# Substitutions in a minibinder against a Bacillota HTH protein

The target was an HTH cro/C1-type domain-containing protein from Bacillota: MSTHPFRIIKPEAGGVGLKTRKLELGTKNLVGARVTQARLARGMKQIELLAQLQLSGVDLSVPALSLLEGQKRPVTDKELCALADALHVSVDWLLGR

The starting design was a 92-residue minibinder: PSEEYYKEELKENKEEVKDWSDEQLLKAFDQVEDYAQEATGNKELIEFMKFFLNKLKVAAKRQTDKEDKIIFEERIDVLAYMIKELEKLQNQ

Here is the predicted structure of the unmutated complex.
């Protein structure tokens, strides 16, 4: 078994434009789309949110936050709480409750 | 896979991407992100990521919608960060 080479596949064109990232969400967490929404509502870049999380003792890389927001990575309870605090929303709001 | 195999993949990937639309570039970012997360930092992947980064930068300049431009810029930031991290692994 060899390592998997990197082969990029041409995506299908179409749909309603460039805003479809939210519609292509994964299923590995429940909060990523709302994290994106709250972050953008505050005019924050991902790296700025990461800086806030570090103040709370949560150490995520830029790619890890990108995967989390795309719902392609699980979120831990500590990460969830730190996200809620940094974004000034409740945990329930992030979970869509 | 051998170095020659990765060099051939690099060439083919660049040729494939050449005439993709802005939407296709944006959608394809997920594939590049996935490869970067699984890779150990081979030279050819890093070179392709730099090529793809440039394509995203050009596409970002074409966007007239503010939200679309922000989406491209975020992808650019993520890819640039991943390139830097993989380069560190390559230099260990």
């Amino acid at each position: 078994m060899s390592t998997h080479p990197f082969r990029i596949i041409k995506p299908e064109a179409g749909g309603v434009g460039l805003k479809t990232r939210k519609l292509e969400l994964g299923t590995k967490n429940l909060v990523g789309a709302r994290v994106t929404q709250a972050r953008l509502a505050r005019g924050m870049k991902q790296i700025e949110l990461l800086a806030q999380l570090q103040l709370s003792g949560v150490d995520l890389s830029v790619p890890a936050l990108s995967l989390l927001e795309g719902q392609k990575r699980p979120v831990t309870d500590k990460e969830l709480c730190a996200l809620a605090d940094a974004l000034h929303v409740s945990v329930d709001w992030l979970l869509g409750r | 896979p051998s170095e020659e195999y990765y060099k051939e993949e690099l060439k083919e990937n660049k040729e494939e991407v050449k005439d993709w639309s802005d939407e296709q570039l944006l959608k394809a970012f997920d594939q590049v992100e996935d490869y970067a997360q699984e890779a150990t930092g081979n030279k050819e992947l890093i070179e392709f990521m730099k090529f793809f980064l440039n394509k995203l930068k050009v596409a970002a300049k074409r966007q007239t919608d503010k939200e679309d431009k922000i989406i491209f810029e975020e992808r650019i930031d993520v890819l640039a960060y991943m390139i830097k991290e993989l380069e560190k692994l390559q230099n260990q």

The site had two parts. The target's N-terminal loop ran across binder helices 1 to 3, presenting Pro5, Phe6, Ile8 and Pro11. Binder helices 2 and 4 met the target's Leu18 and a helical surface bearing Arg39, Val62, Pro63, Ser66 and Leu67.

Every structure and effect on binding described here was computed, not measured. Each design was made from the best one so far, called the parent.

## 1. Glutamate 23 to aspartate

Changing glutamate 23 to aspartate scored level with the parent, which was retained. In helix 2, the shorter side chain stopped packing against target Gly14 but kept its hydrogen bond to that backbone and its contact with target Leu18. The extra reach seemed unnecessary.

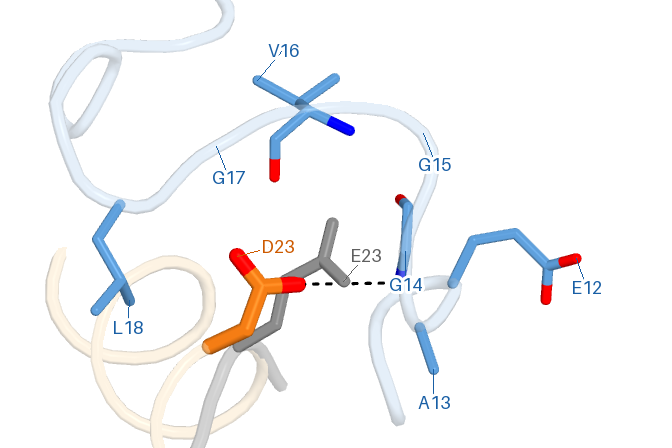
Glutamate 23 (gray) to aspartate (orange), with target residues Glu12 to Leu18 in blue. Each close-up shows one of several predicted models, with close polar atoms joined by dashes; only those that persist from model to model count as bonds in the text.

## 2. Tryptophan 20 to leucine and alanine 28 to lysine

Together, tryptophan 20 to leucine and alanine 28 to lysine were predicted to weaken binding and were discarded. The binder's loop residue Trp20 had covered target Ile8 through Pro11, while Ala28 in helix 2 sat against target Ile8 and Pro11. The new complex could not be modelled reliably. Removing a broad ring or crowding a nonpolar patch with lysine could each have been responsible.

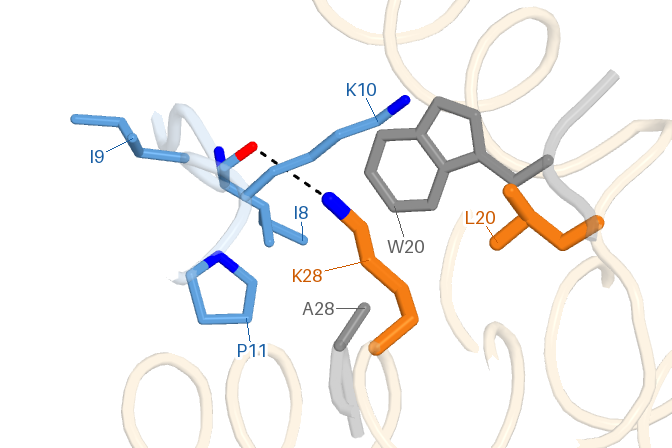
Tryptophan 20 to leucine and alanine 28 to lysine, beside target Ile8, Ile9, Lys10 and Pro11.

## 3. Tyrosine 35 to phenylalanine

Tyrosine 35 to phenylalanine left predicted binding about the same and was not kept. Without its hydroxyl, this helix 2 residue lost a hydrogen bond to the backbone of target Arg7, but its packing spread from target Phe6 and Arg7 to include Pro5 and Ile8. The changes may have offset each other.

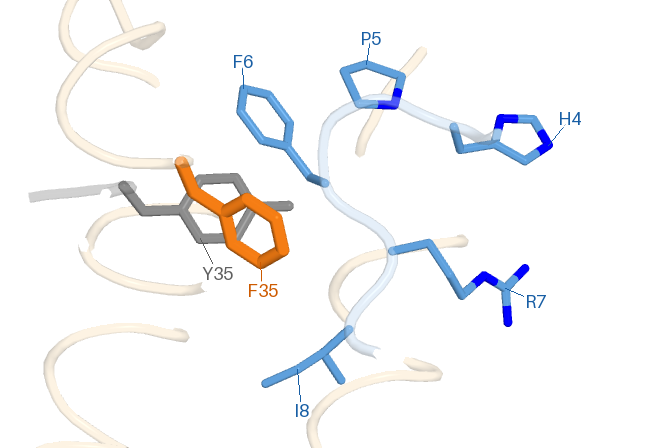
Tyrosine 35 to phenylalanine, with target His4 through Ile8.

## 4. Tyrosine 5 to glutamate and leucine 45 to phenylalanine

The design combining tyrosine 5 to glutamate with leucine 45 to phenylalanine scored above the parent and replaced it. In helix 1, Tyr5 had rested on target Pro5, whereas Glu5 found no stable partner. In helix 3, Phe45 lay against target Phe6, as leucine had.

Elsewhere, binder Glu16 and Phe52 gained contact with target Ile8, and binder Tyr35 moved its hydrogen bond from the backbone of target Arg7 to that of His4. The target's loop may have settled more favorably, but neither substitution can be credited alone.

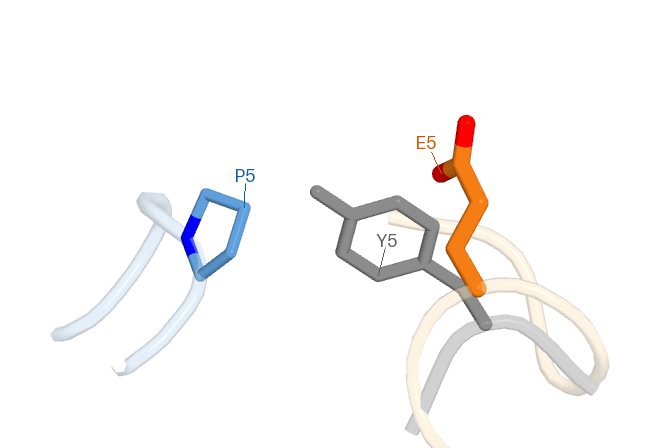
Tyrosine 5 to glutamate, with target Pro5.

## 5. Glutamate 9 to aspartate and isoleucine 71 to phenylalanine

Pairing glutamate 9 to aspartate with isoleucine 71 to phenylalanine made no clear difference, so the parent stood. Asp9 in helix 1 kept the contacts with target Pro5 and Phe6, adding a hydrogen bond to target His4 and a salt bridge to target Arg7. Position 71 in helix 4 left target Lys19 and Leu40 for Arg21 and Lys22. A richer set of contacts did not translate into stronger predicted binding.

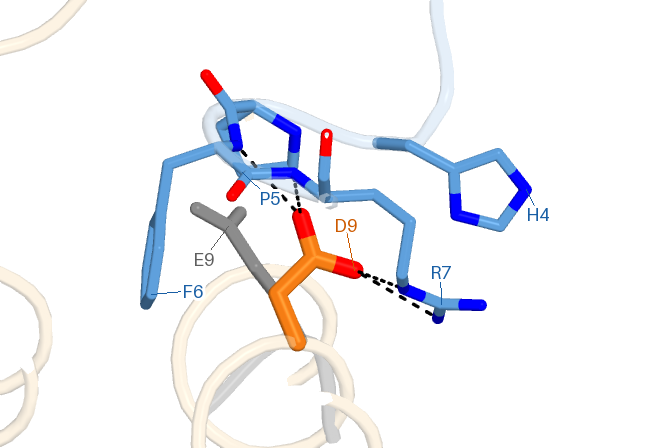
Glutamate 9 to aspartate, alongside target His4, Pro5, Phe6 and Arg7.

## 6. Phenylalanine 45 to aspartate

Phenylalanine 45 to aspartate scored on a par with the parent and was not adopted. The ring had packed against target Phe6, which aspartate only grazed. Tolerance of so drastic a change suggests that the ring was not essential to the gain in design 4, although new contacts from binder Pro1 and Tyr6 to target Pro5 may have compensated.

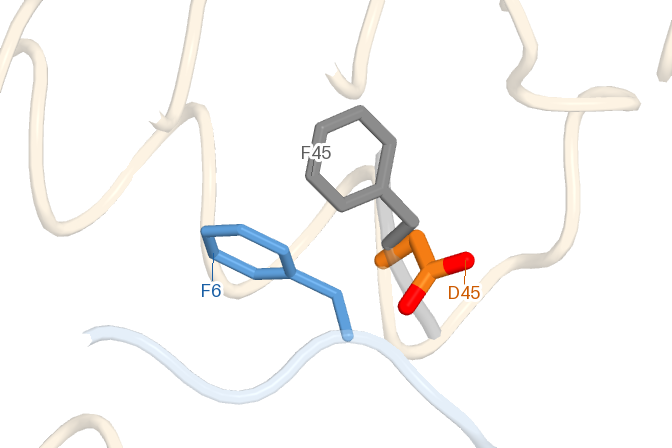
Phenylalanine 45 to aspartate, with target Phe6.

## 7. Glutamine 37 to glutamate

With glutamine 37 changed to glutamate, the design scored below the parent and was dropped. Gln37 in helix 2 had leaned on target Leu67, and no dependable arrangement emerged for the variant. The two side chains are similar in shape, so the cost may have come from placing a charge against a nonpolar surface.

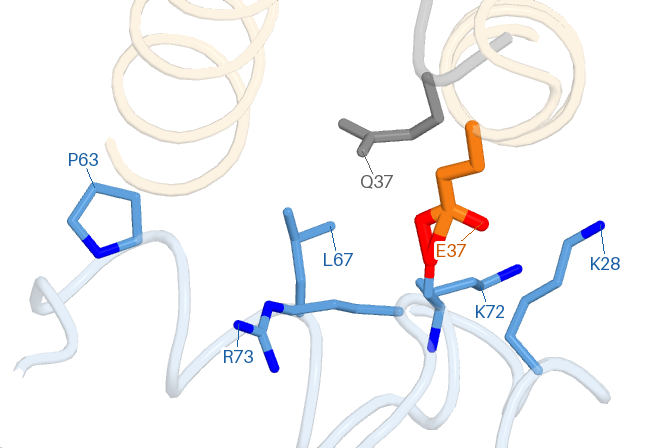
Glutamine 37 to glutamate, with target Pro63, Leu67, Lys72 and Arg73.

## 8. Glutamate 67 to isoleucine

Glutamate 67 to isoleucine was predicted to strengthen binding and was carried forward. In helix 4, glutamate had touched target Lys19, while isoleucine reached target Leu40 as well. Nearby, binder Ile70 came against target Gly43. A branched hydrocarbon probably suited the leucine and the aliphatic stem of the lysine better than a carboxylate did.

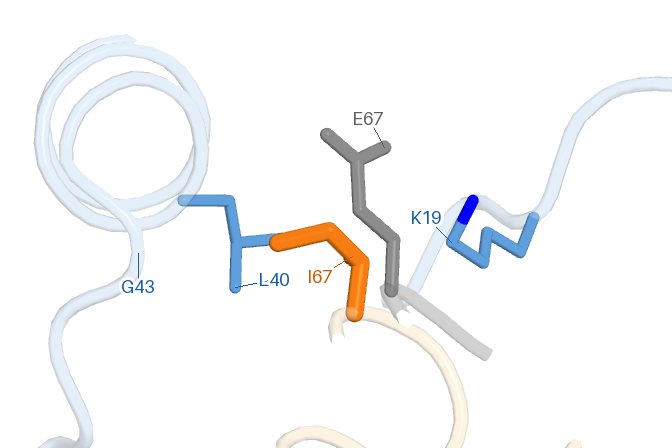
Glutamate 67 to isoleucine, with target Lys19, Leu40 and Gly43.

## 9. Glutamate 74 to aspartate

Shortening glutamate 74 to aspartate gave a design that scored far above the parent and took its place. This helix 4 residue kept its salt bridge to target Arg39 and its packing against target Gln46. It also gained a hydrogen bond to the Gln46 backbone and no longer lay close to the like charge of target Glu69.

Binder Asp77 picked up target Ile47, although binder Glu33 lost its salt bridge to target Lys72. The shorter acid plausibly fitted more snugly, preserving the attraction while easing the repulsion.

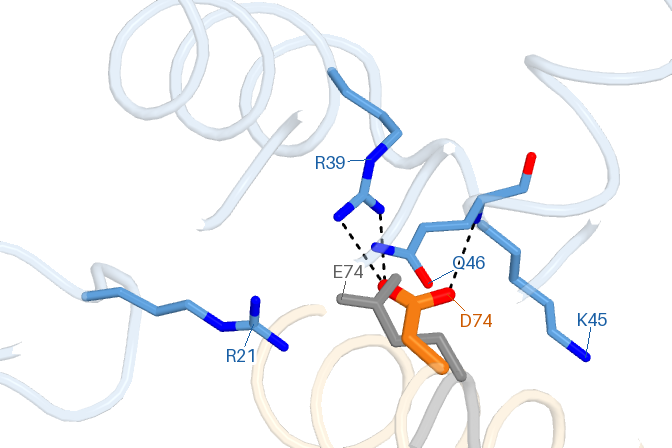
Glutamate 74 to aspartate, among target Arg21, Arg39, Lys45 and Gln46.

## 10. Valine 78 to threonine

Predicted binding was essentially unchanged by valine 78 to threonine, and valine stayed. This helix 4 position remained against target Ser66 while exchanging target Val62 for Pro63. Threonine's similar branched shape probably let it fill the same space.

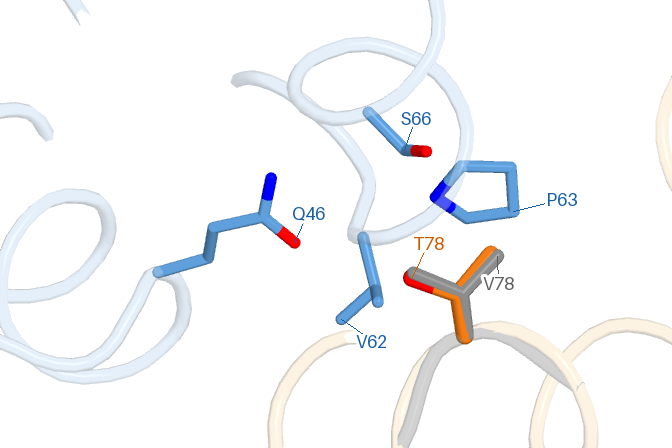
Valine 78 to threonine, with target Gln46, Val62, Pro63 and Ser66.

## 11. Glutamate 23 to alanine and glutamine 31 to methionine

Glutamate 23 to alanine plus glutamine 31 to methionine scored much like the parent, and neither was kept. In helix 2, Ala23 retained only a trace of the contact with target Leu18. Met31 still lay against target Ile9 but lacked glutamine's hydrogen bond to its backbone. Neither polar side chain appeared indispensable.

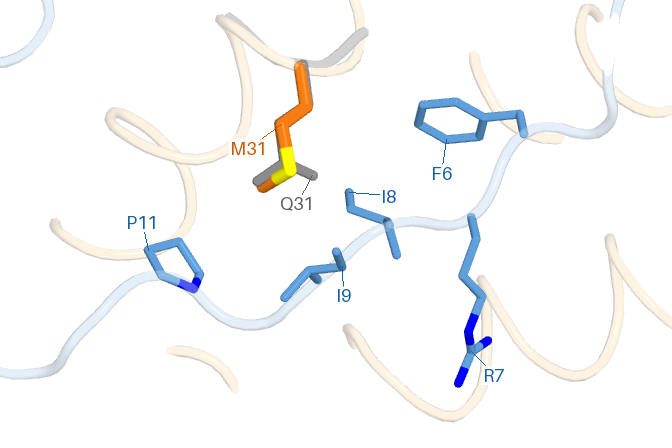
Glutamine 31 to methionine, with target Phe6 through Ile9 and Pro11.

## 12. Glutamate 38 to glutamine

The substitution of glutamate 38 to glutamine was neutral, leaving the parent in place. Glu38 in helix 2 had shared a main-chain hydrogen bond with target Ser2, whereas Gln38 made no persistent contact. That bond, so near the target's terminus, probably contributed little.

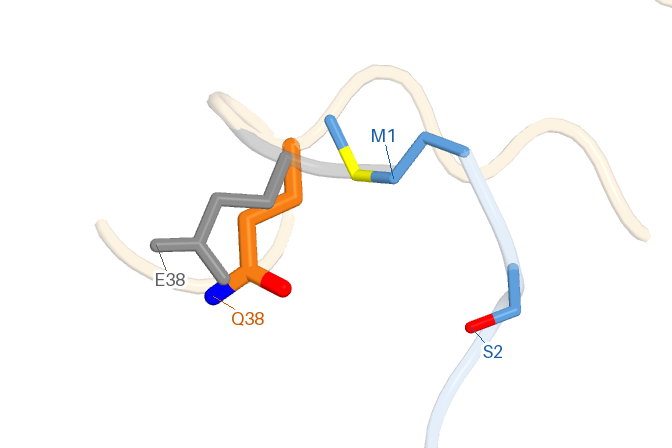
Glutamate 38 to glutamine, with target Met1 and Ser2.

## 13. Aspartate 77 to glutamate

Lengthening aspartate 77 to glutamate scored about even with the parent and was set aside. The helix 4 residue still met target Ile47 but lost its salt bridge to target Lys45. Gains elsewhere, including a restored bridge from binder Glu33 to target Lys72, may have balanced the loss.

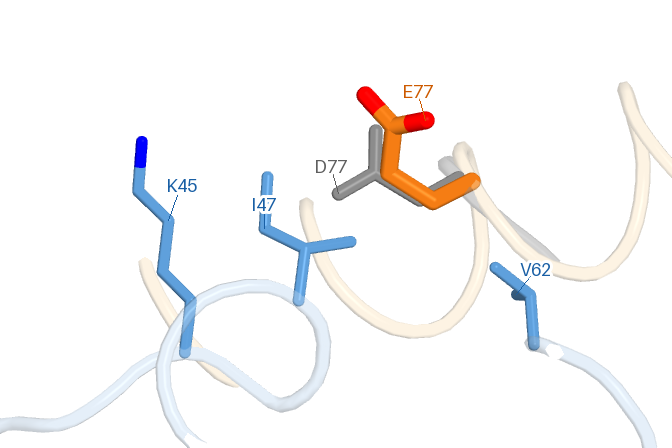
Aspartate 77 to glutamate, with target Lys45, Ile47 and Val62.

## 14. Glutamine 31 to tyrosine

Glutamine 31 to tyrosine was predicted neither to strengthen nor to weaken binding appreciably, so glutamine remained. The ring spanned target Ile8 and Ile9, but the hydrogen bond to the Ile9 backbone disappeared, as did binder Phe52's contact with target Ile8. It looked like one interaction traded for another.

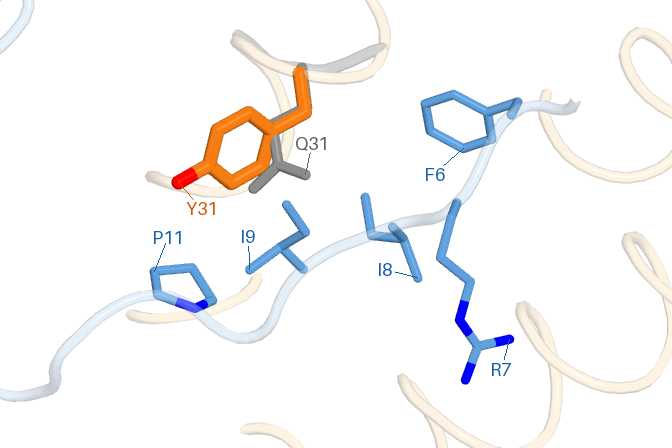
Glutamine 31 to tyrosine, beside target Phe6 through Ile9 and Pro11.

## 15. Arginine 75 to lysine

Arginine 75 to lysine roughly matched the parent and was not carried forward. Arg75 in helix 4 had been close to the similarly charged target Arg21, while lysine had no lasting contact. The apparent repulsion may have been mild, or the retained positive charge may have limited any relief.

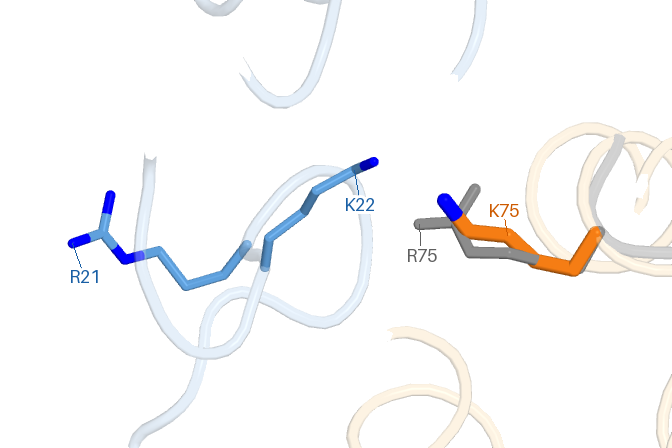
Arginine 75 to lysine, with target Arg21 and Lys22.

## 16. Glutamate 73 to lysine

Changing glutamate 73 to lysine scored far below the parent and was rejected. Glu73 in helix 4 had formed a salt bridge with target Lys45, and the variant could not be placed on the target with confidence. Reversing the charge likely turned an attraction into a repulsion.

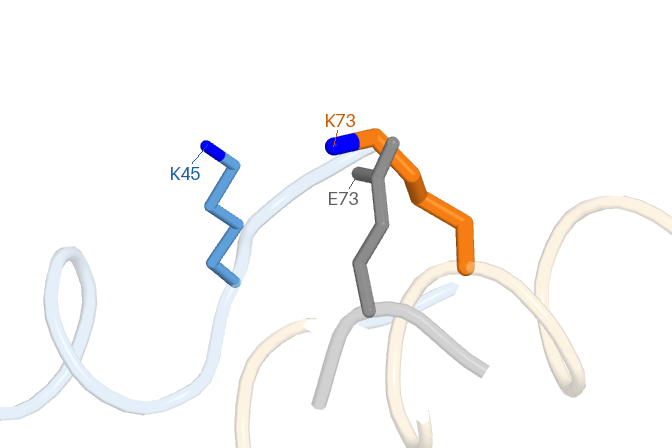
Glutamate 73 to lysine, with target Lys45.

## 17. Glutamate 38 to valine

Glutamate 38 to valine had no evident effect on predicted binding and was not retained. The main-chain hydrogen bond to target Ser2 gave way to a glancing contact with target Thr3. As with glutamine here, losing that bond seemed to cost little.

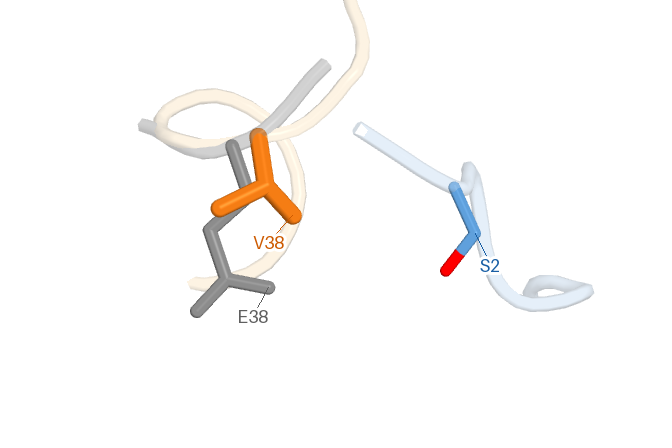
Glutamate 38 to valine, with target Ser2.

## The best design

Design 9 was the best overall: PSEEEYKEELKENKEEVKDWSDEQLLKAFDQVEDYAQEATGNKEFIEFMKFFLNKLKVAAKRQTDKIDKIIFEDRIDVLAYMIKELEKLQNQ

It carried tyrosine 5 to glutamate, leucine 45 to phenylalanine, glutamate 67 to isoleucine and glutamate 74 to aspartate. It scored far above the starting design, and its interface was predicted with confidence.

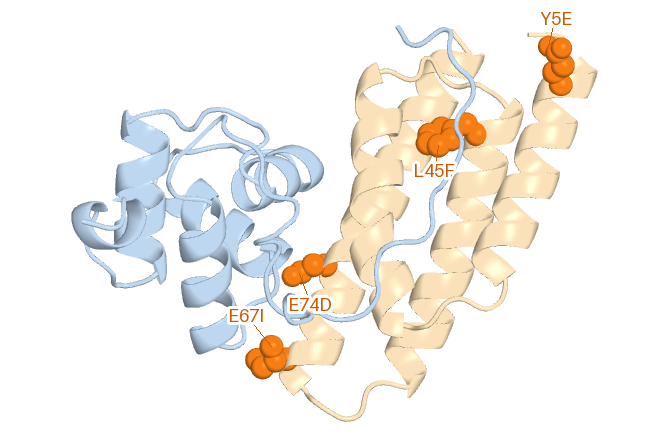
The final complex, with the target in pale blue, the binder in pale orange and side chains that differ from the start as orange spheres.

## What this target wants from a binder

On binder helix 4, the predictions favored acids facing the target's basic residues: a short aspartate at 74 for target Arg39 and the Gln46 backbone, and glutamate at 73 for target Lys45. At 67 they preferred hydrophobic isoleucine, which reached target Leu40.

Along the target's N-terminal loop, the favored model offered a nonpolar bed of binder Trp20, Ala28, Phe48 and Phe52 for target Phe6, Ile8 and Pro11, with binder Glu9, Asn13 and Lys27 hydrogen bonding to the loop's backbone. None of these binder positions was tested alone. Binder positions 23, 31, 35, 38, 45, 75, 77 and 78 accepted alternatives without clear gain or loss.

The predictions argued against a positive charge at binder position 73, an acid in place of neutral Gln37, and shrinking Trp20 while putting a long, charged side chain at 28.